# Mutating a minibinder against a YjbF family lipoprotein

The target was a YjbF family lipoprotein: MRYLFMVVLCFLVAACSQSQKGIGETFKLALFGTPDVELTPEQVHDVPYASIYVRVNDGSQIFMVLAYAENGDLKWVSRDKAMLVTRSGRLVKTLGLPDNLLEVTNLASDPLAHAQRITDGTEWTRTQSWTEDKQLRSATLTSRFSLAGTETITVLNAPHAYRVLNEDVTVTELNIHYQNRFWIEPGTGAVRKAQQFVGPGTLPIETITLNPYKP

The starting binder: NEEELEEEARKDLRQFSDLDWMLFFDFLEETGLMDQFPAILMGTSTSPYSFADIIRDFREYRAKKLAQ

This is the structural model for those sequences.
């Protein structure tokens, strides 16, 4: 067993003015900016773990891996100190974001658990609680689903034809109307891409499945 | 054996509270493991530190933080 990975990095090789130029620029590039994370298909496929890309609001795309699955909940974690919990592709809890989703009720009746069965006019009502500007908020949300055709999305250099669902959400208490969108794999009903929110009208979250969870 | 230690560490992870997660992220950052964490968590890392080793060290870190 080698501790070579603990090698130290901070040693500048004393000898090389030529090497120092290359090293210095690489180091500066690593310290500046927060570009989107983009993995090659080989980086994703060579590892046996479930993973997603996530974009919070208009921020950089980040990479998350599945820490564990329990009772239908998938808990995703990132190197950016964030955790997202999804159930059937629906965001149901977050930690470490500027605003956080705390709880969603009535998940046993969530139409996304059987997304192949969703038709135009499918409805679902739940209560959600979230934080917004460090204040606890709660409301009753009513969803109405509609079919939005098929869309082909390229993920890891491969095309995927997905069935698209719109979820129109009405939050009467707040006079808010907004739309979630889900991309469904036709053969399995699994959500492979989603655009949703931490709370009504606040903090959009986009997820894209890279390597799906296989129970 | 190593599989039992790994399984026990996975059980601990499933019991993490929200505070445990935030402390765990702090621990990973302070020990320089944050960038490797996804690979270590999923068993694809070349690191000599196993996931079970990391959870053992985190238990000590957590105990010290909570005692303050």
């Amino acid at each position: 067993m080698r501790y070579l990975f603990m090698v130290v990095l901070c040693f500048l090789v004393a000898a090389c003015s030529q090497s120092q130029k290359g090293i210095g620029e690489t180091f500066k590039l690593a310290l500046f900016g927060t570009p989107d994370v983009e993995l090659t298909p080989e980086q994703v496929h060579d590892v046996p773990y479930a993973s997603i890309y996530v974009r919070v609001n208009d921020g950089s795309q980040i990479f998350m891996v599945l820490a564990y699955a329990e009772n239908g909940d998938l808990k995703w974690v990132s190197r950016d100190k964030a955790m997202l919990v999804t159930r059937s592709g629906r965001l149901v809890k977050t930690l470490g974001l500027p605003d956080n989703l705390l709880e969603v009720t009535n998940l046993a009746s969530d139409p996304l658990a059987h997304a192949q069965r969703i038709t135009d006019g499918t409805e679902w009502t739940r209560t959600q609680s979230w934080t917004e500007d460090k204040q606890l908020r709660s409301a009753t949300l009513t969803s109405r689903f509609s079919l939005a055709g098929t869309e082909t999305i390229t993920v890891l250099n491969a095309p995927h034809a997905y069935r698209v669902l719109n979820e129109d959400v009405t939050v009467t208490e707040l006079n808010i109307h907004y739309q979630n969108r889900f991309w469904i794999e036709p053969g399995t009903g699994a959500v492979r891409k989603a655009q949703q929110f931490v709370g009504p009208g606040t903090l959009p979250i986009e997820t894209i499945t890279l390597n799906p969870y296989k129970p | 054996n190593e599989e039992e230690l790994e399984e026990e560490a996975r059980k601990d992870l499933r019991q993490f509270s929200d505070l445990d997660w935030m402390l765990f992220f702090d621990f990973l950052e302070e020990t320089g493991l944050m960038d490797q964490f996804p690979a270590i968590l999923m068993g694809t890392s070349t690191s000599p530190y196993s996931f079970a080793d990391i959870i053992r060290d985190f238990r000590e870190y957590r105990a010290k933080k909570l005692a303050q």

Every structure and outcome here reflects a prediction model's picture of the interface, and none was measured in a lab.

## p.Asp35Tyr

Computed binding went down with p.Asp35Tyr, so the starting design remained the incumbent. Asp35, in the binder's third helix, had formed a salt bridge with target Arg79. The tyrosine only grazed that arginine, and the binder shifted on the target. A neutral ring was probably a poor substitute for a carboxylate facing a positive charge.

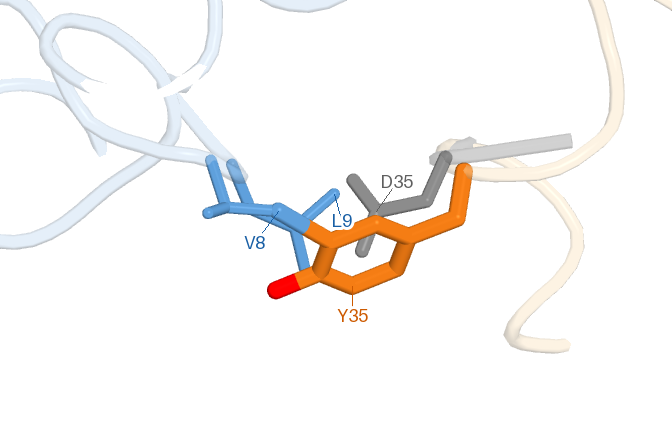
The p.Asp35Tyr site, with the old binder laid onto the new pose, shows the old side chain in gray, the new one in orange, and target Val8 and Leu9 in blue. Dashes in these pictures mark polar contacts in a single prediction; the text goes by what most predictions agree on, which may be fewer bonds.

## p.Arg14His/p.Asp18Glu

The pair p.Arg14His/p.Asp18Glu was predicted to be strongly deleterious and was dropped. In the incumbent, Arg14 of the first helix lay against target Tyr68, while Asp18 of the second formed a salt bridge with target Lys93 and touched Leu95. The variant could not be placed reliably on the target. Histidine is shorter than arginine and usually neutral, and glutamate holds its charge farther out than aspartate, so either mutation could have been responsible.

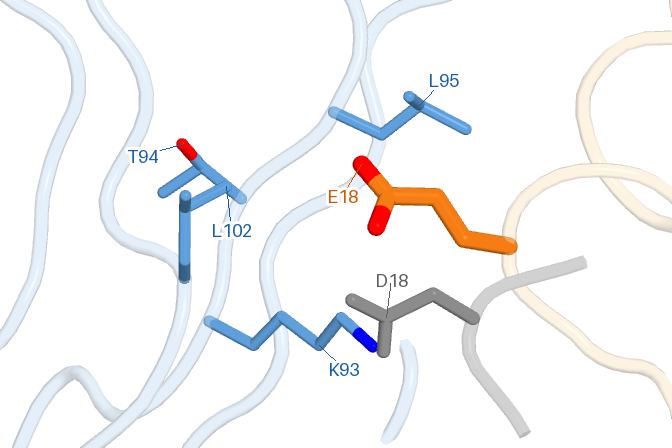
The p.Asp18Glu mutation is shown with target Lys93, Thr94, Leu95 and Leu102.

## p.Arg14Asn

The modelled interface deteriorated with p.Arg14Asn, and the incumbent stayed. Asparagine preserved the contact with target Tyr68 and, in a shifted pose, added a hydrogen bond to target Glu70. These contacts did not explain the decline, a reminder that an extra hydrogen bond need not improve a design.

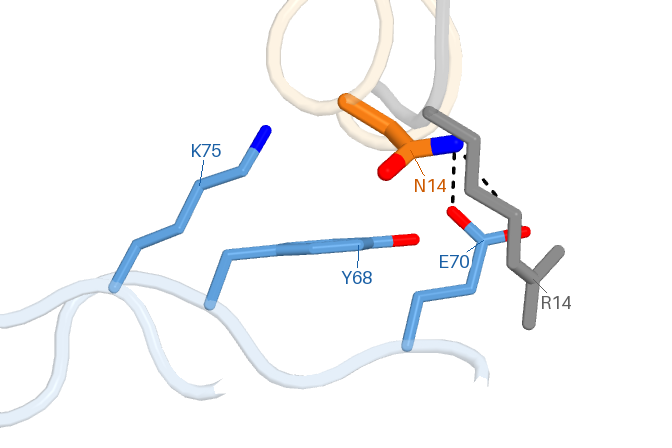
Target Tyr68, Glu70 and Lys75 are drawn with p.Arg14Asn.

## p.Leu13Tyr

The mutation p.Leu13Tyr was expected to enhance affinity greatly, and this variant became the incumbent. Leu13, in the binder's first helix, had rested against target Tyr68. Tyrosine kept that contact, reached target Ala67 and hydrogen-bonded to its backbone. The binder moved, and its Thr44 lost touch with target Pro48. The gain plausibly came from combining a ring that can pack with a hydroxyl that can engage the main chain, something leucine's side chain cannot do.

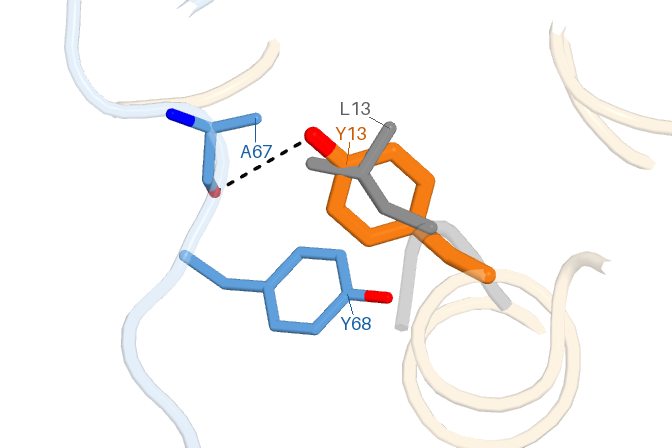
The p.Leu13Tyr mutation appears with target Ala67 and Tyr68.

## p.Arg14Glu

With p.Arg14Glu, computed binding fell sharply, and arginine was retained. In the new incumbent, Arg14 met target Tyr68 through both packing and a backbone hydrogen bond. Glutamate kept only the packing. As the pose shifted, binder Trp21 also came away from target Ala67, Tyr68 and Val77, suggesting that the cost of this charge reversal extended to a neighbouring helix.

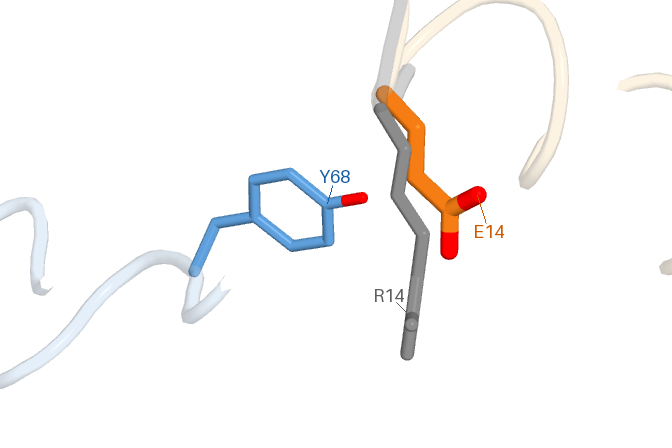
This view shows p.Arg14Glu and target Tyr68.

## p.Met34Gly

The variant p.Met34Gly was predicted to be highly deleterious and was set aside. Met34, in the binder's third helix, had leaned on target Arg79, whereas glycine made no lasting contact. The binder shifted, losing the hydrogen bond from its Tyr13 to target Ala67 and the contact between its Pro38 and target Val65. Glycine removes the side chain and tends to destabilize helices, and both effects may have mattered.

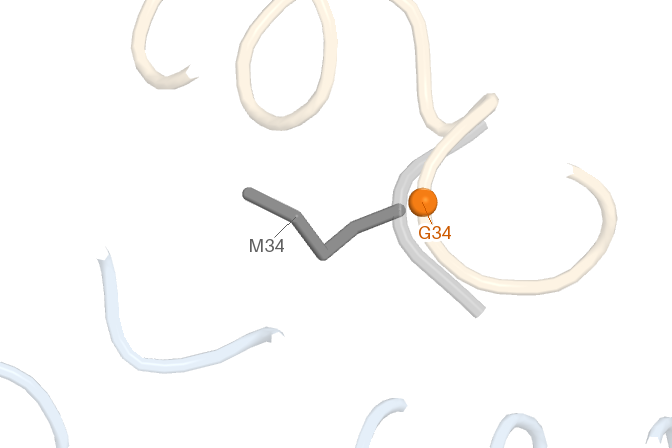
The p.Met34Gly site is shown with the old binder laid onto the new pose and no target residue near enough to draw.

## p.Arg14Trp

A large reduction in affinity was expected from p.Arg14Trp, which was not kept. Where arginine had packed and hydrogen-bonded with target Tyr68, the tryptophan variant gave no dependable binding geometry. With a small polar, an acidic and a bulky aromatic replacement each faring worse, binder position 14 appeared to prefer arginine's combination of reach, flexibility and positive charge.

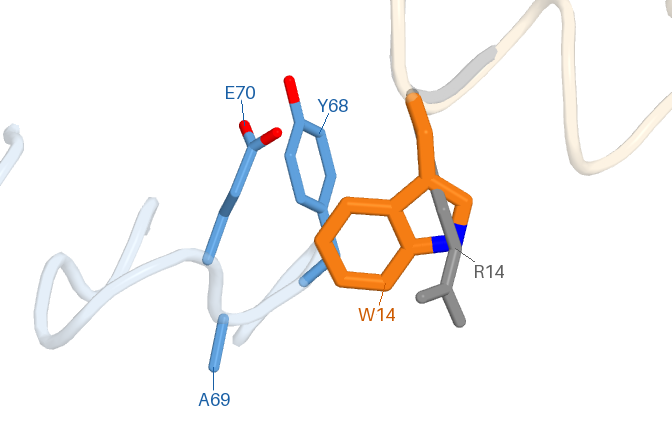
The p.Arg14Trp variant is laid onto the earlier design's pose, with target Tyr68, Ala69 and Glu70.

## p.Glu29Asp/p.Met42Ser

The modelled interface improved with p.Glu29Asp/p.Met42Ser, and both mutations were carried forward. In the binder's second helix, the shorter Asp29 maintained glutamate's packing and salt bridge with target Lys81. In the third, Met42 had rested on target Tyr49, while serine only brushed Pro48 and Tyr49. Binder Thr44 regained its contact with target Pro48. Smaller side chains may have let the surfaces settle together, but neither mutation was tested alone, so the credit could not be divided.

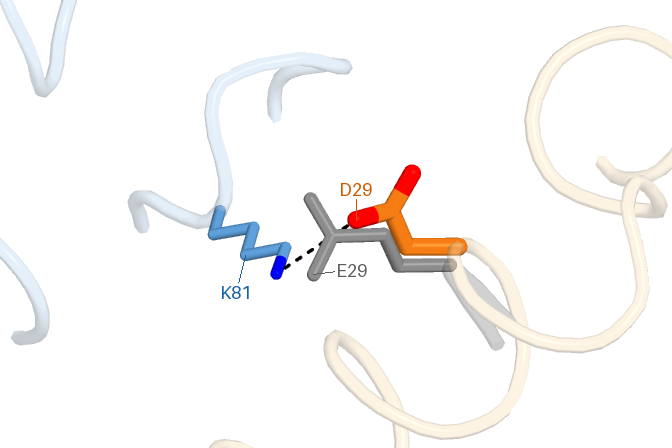
The p.Glu29Asp mutation is drawn with target Lys81.

## p.Asp26Leu

Computed binding dropped steeply with p.Asp26Leu, leaving the incumbent in place. Asp26, in the binder's second helix, had formed a salt bridge with target Lys81. Leucine still touched the lysine but could not pair with its charge, and the binder adopted a different pose. Because the two side chains have similar branched shapes, the missing charge was the likely cause.

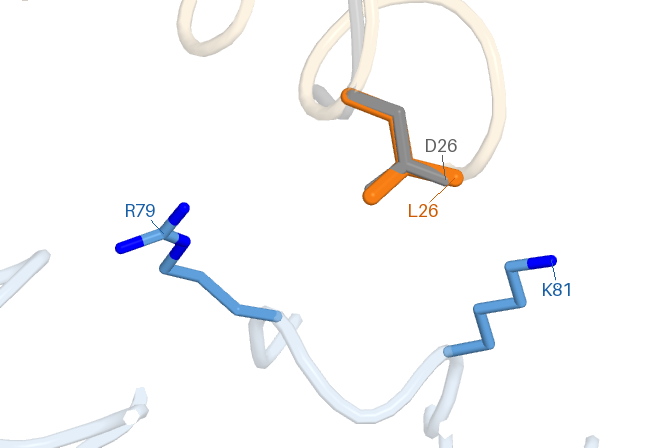
Target Arg79 and Lys81 accompany p.Asp26Leu, with the old binder laid onto the new pose.

## p.Pro38Phe

The mutation p.Pro38Phe was predicted to be beneficial and joined the incumbent. Proline, in the binder's third helix, had contacted target Tyr49 and Val65. Phenylalanine kept Val65 and spread across Leu31, Val77, Ser78 and Arg79. Binder Leu41 also gained a contact with target Val65, although binder Thr44 again left target Pro48. The large ring probably covered this partly hydrophobic patch more fully than proline could.

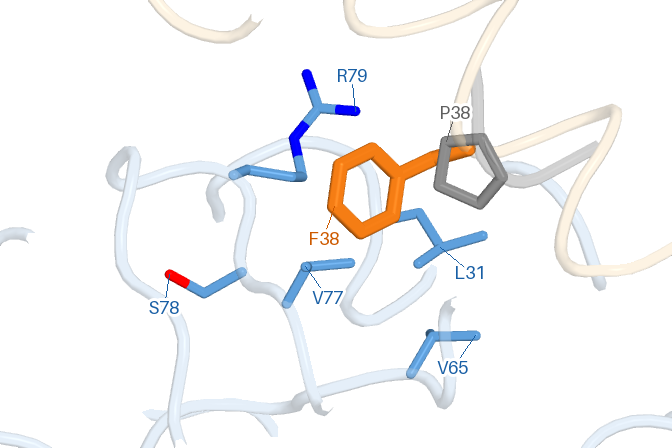
With the old binder laid onto the new pose, p.Pro38Phe is shown with target Leu31, Val65, Val77, Ser78 and Arg79.

## p.Thr44Leu

The prediction for p.Thr44Leu was neutral, so threonine stayed. This binder loop residue had only skimmed target Phe27, and leucine found no consistent partner in the shifted pose. Extra hydrophobic surface apparently offered little at such a loosely engaged position.

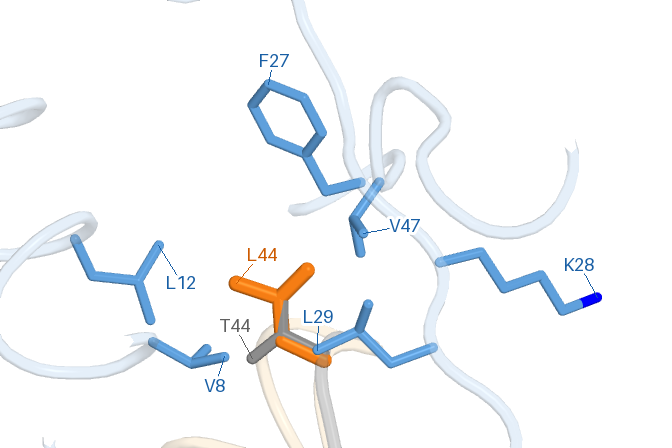
The p.Thr44Leu site, with the old binder laid onto the new pose, includes target Phe27, Lys28, Leu29 and Val47.

## p.Phe25Trp

Computed binding was essentially unchanged by p.Phe25Trp, and the incumbent stood. Phe25, in the binder's second helix, lay against target Val77, Lys81 and Ala82. Tryptophan kept these, added Met83 and Leu95, and hydrogen-bonded to the backbone of Ser78. However, the pose shifted, separating binder Trp21 from target Tyr68 and binder Met22 from target Gly96. The local gains and the losses nearby may have cancelled out.

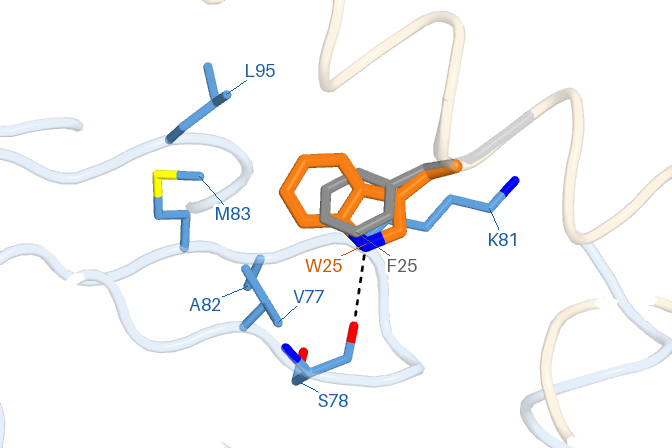
Target Val77, Ser78, Lys81, Ala82, Met83 and Leu95 are drawn with p.Phe25Trp, the old binder being laid onto the new pose.

## p.Asp26Lys/p.Leu41Phe

The modelled interface deteriorated severely with p.Asp26Lys/p.Leu41Phe, and neither mutation was kept. Binder Asp26 had paired with target Lys81, and Leu41 of the third helix had sat against target Val65 and Ala67. No trustworthy pose emerged for the variant. Repulsion between the lysines would fit the earlier result at position 26, but crowding by the phenylalanine could also have contributed.

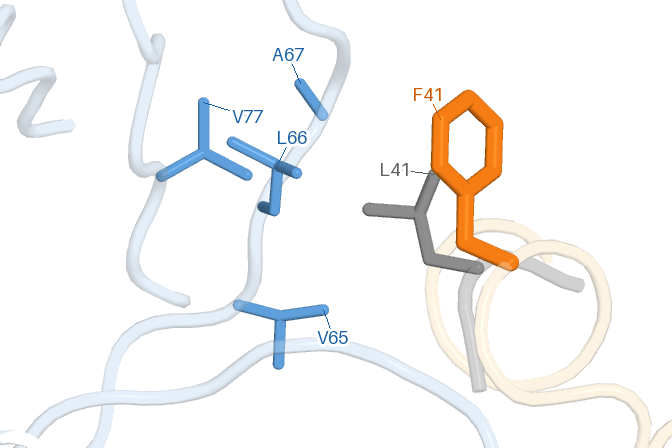
The p.Leu41Phe mutation appears with target Val65, Leu66, Ala67 and Val77, with the variant laid onto the earlier design's pose.

## p.Trp21Phe/p.Phe38Ser

Together, p.Trp21Phe/p.Phe38Ser were expected to reduce affinity greatly, and the incumbent held. Trp21, in the binder's second helix, had covered target Ala67, Tyr68, Val77 and Met83, while binder Phe38 occupied the adjoining patch around target Val65 and Val77. The variant had no convincing placement. Shrinking both aromatics presumably removed too much buried surface, although the share of each remained unknown.

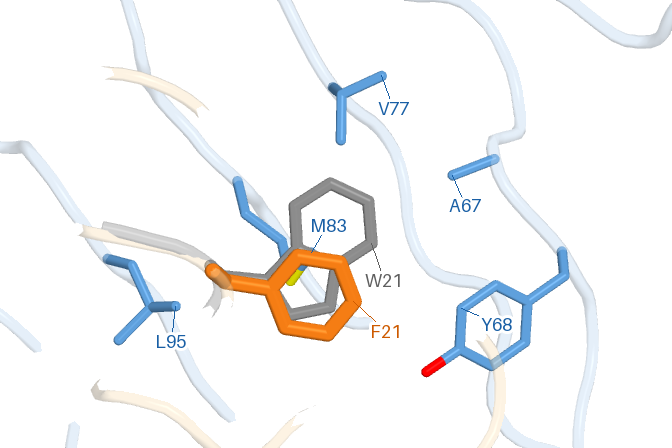
The p.Trp21Phe site, with the variant laid onto the earlier design's pose, includes target Ala67, Tyr68, Val77, Met83 and Leu95.

## p.Ala39Leu

The mutation p.Ala39Leu was predicted to be neutral and was not adopted. Ala39, in the binder's third helix, had no persistent contact with the target. Leucine reached target Lys28 and Phe32, while binder Asp18 gained packing with target Lys93 and binder Phe38 with target Phe32. The contacts did not explain why these additions brought no clear benefit.

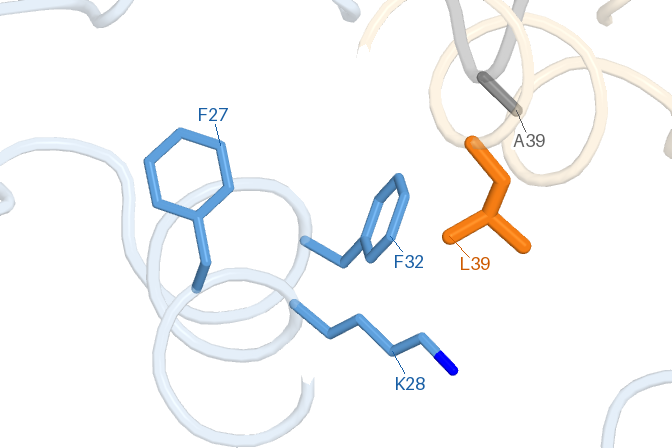
Target Phe27, Lys28 and Phe32 are shown with p.Ala39Leu.

## The best design

The top-ranked design carried p.Leu13Tyr/p.Glu29Asp/p.Pro38Phe/p.Met42Ser. Its interface was modelled with confidence, and its computed binding was far better than that of the starting design.

Its sequence: NEEELEEEARKDYRQFSDLDWMLFFDFLDETGLMDQFFAILSGTSTSPYSFADIIRDFREYRAKKLAQ

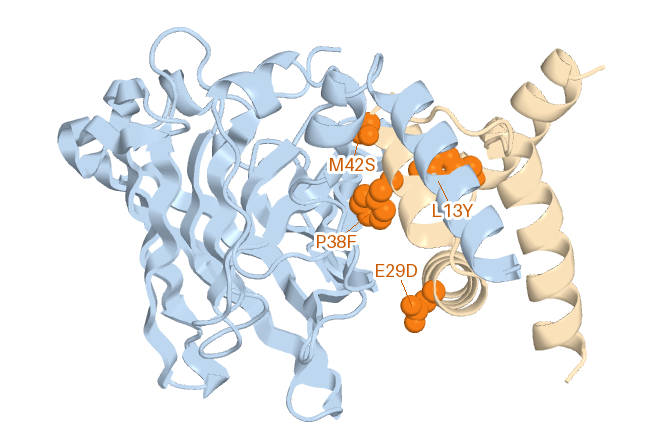
The whole final complex shows the target in pale blue, the binder in pale orange, and side chains that differ from the start as orange spheres.

## What this target wants from a binder

The predictions favored aromatic side chains over the target's strands, around Val65, Ala67, Tyr68, Val77 and Met83. Binder Trp21, Phe25 and Phe38 covered this surface with help from Leu41, and Tyr13 added a hydrogen bond to the target backbone. Arginine was preferred at binder position 14, against target Tyr68, and methionine over glycine at position 34, against target Arg79.

Around that core, the predictions favored acids facing the target's positive charges: binder Asp18 with Lys93, Asp26 and Asp29 with Lys81, and Asp35 with Arg79. A small serine sufficed at binder position 42, at least alongside Asp29.

They disfavored replacing the binder's Arg14, removing the acid at 26 or 35, putting glycine at 34, and shrinking the aromatics at 21 and 38 together. Larger side chains at 25, 39 and 44 brought no predicted advantage.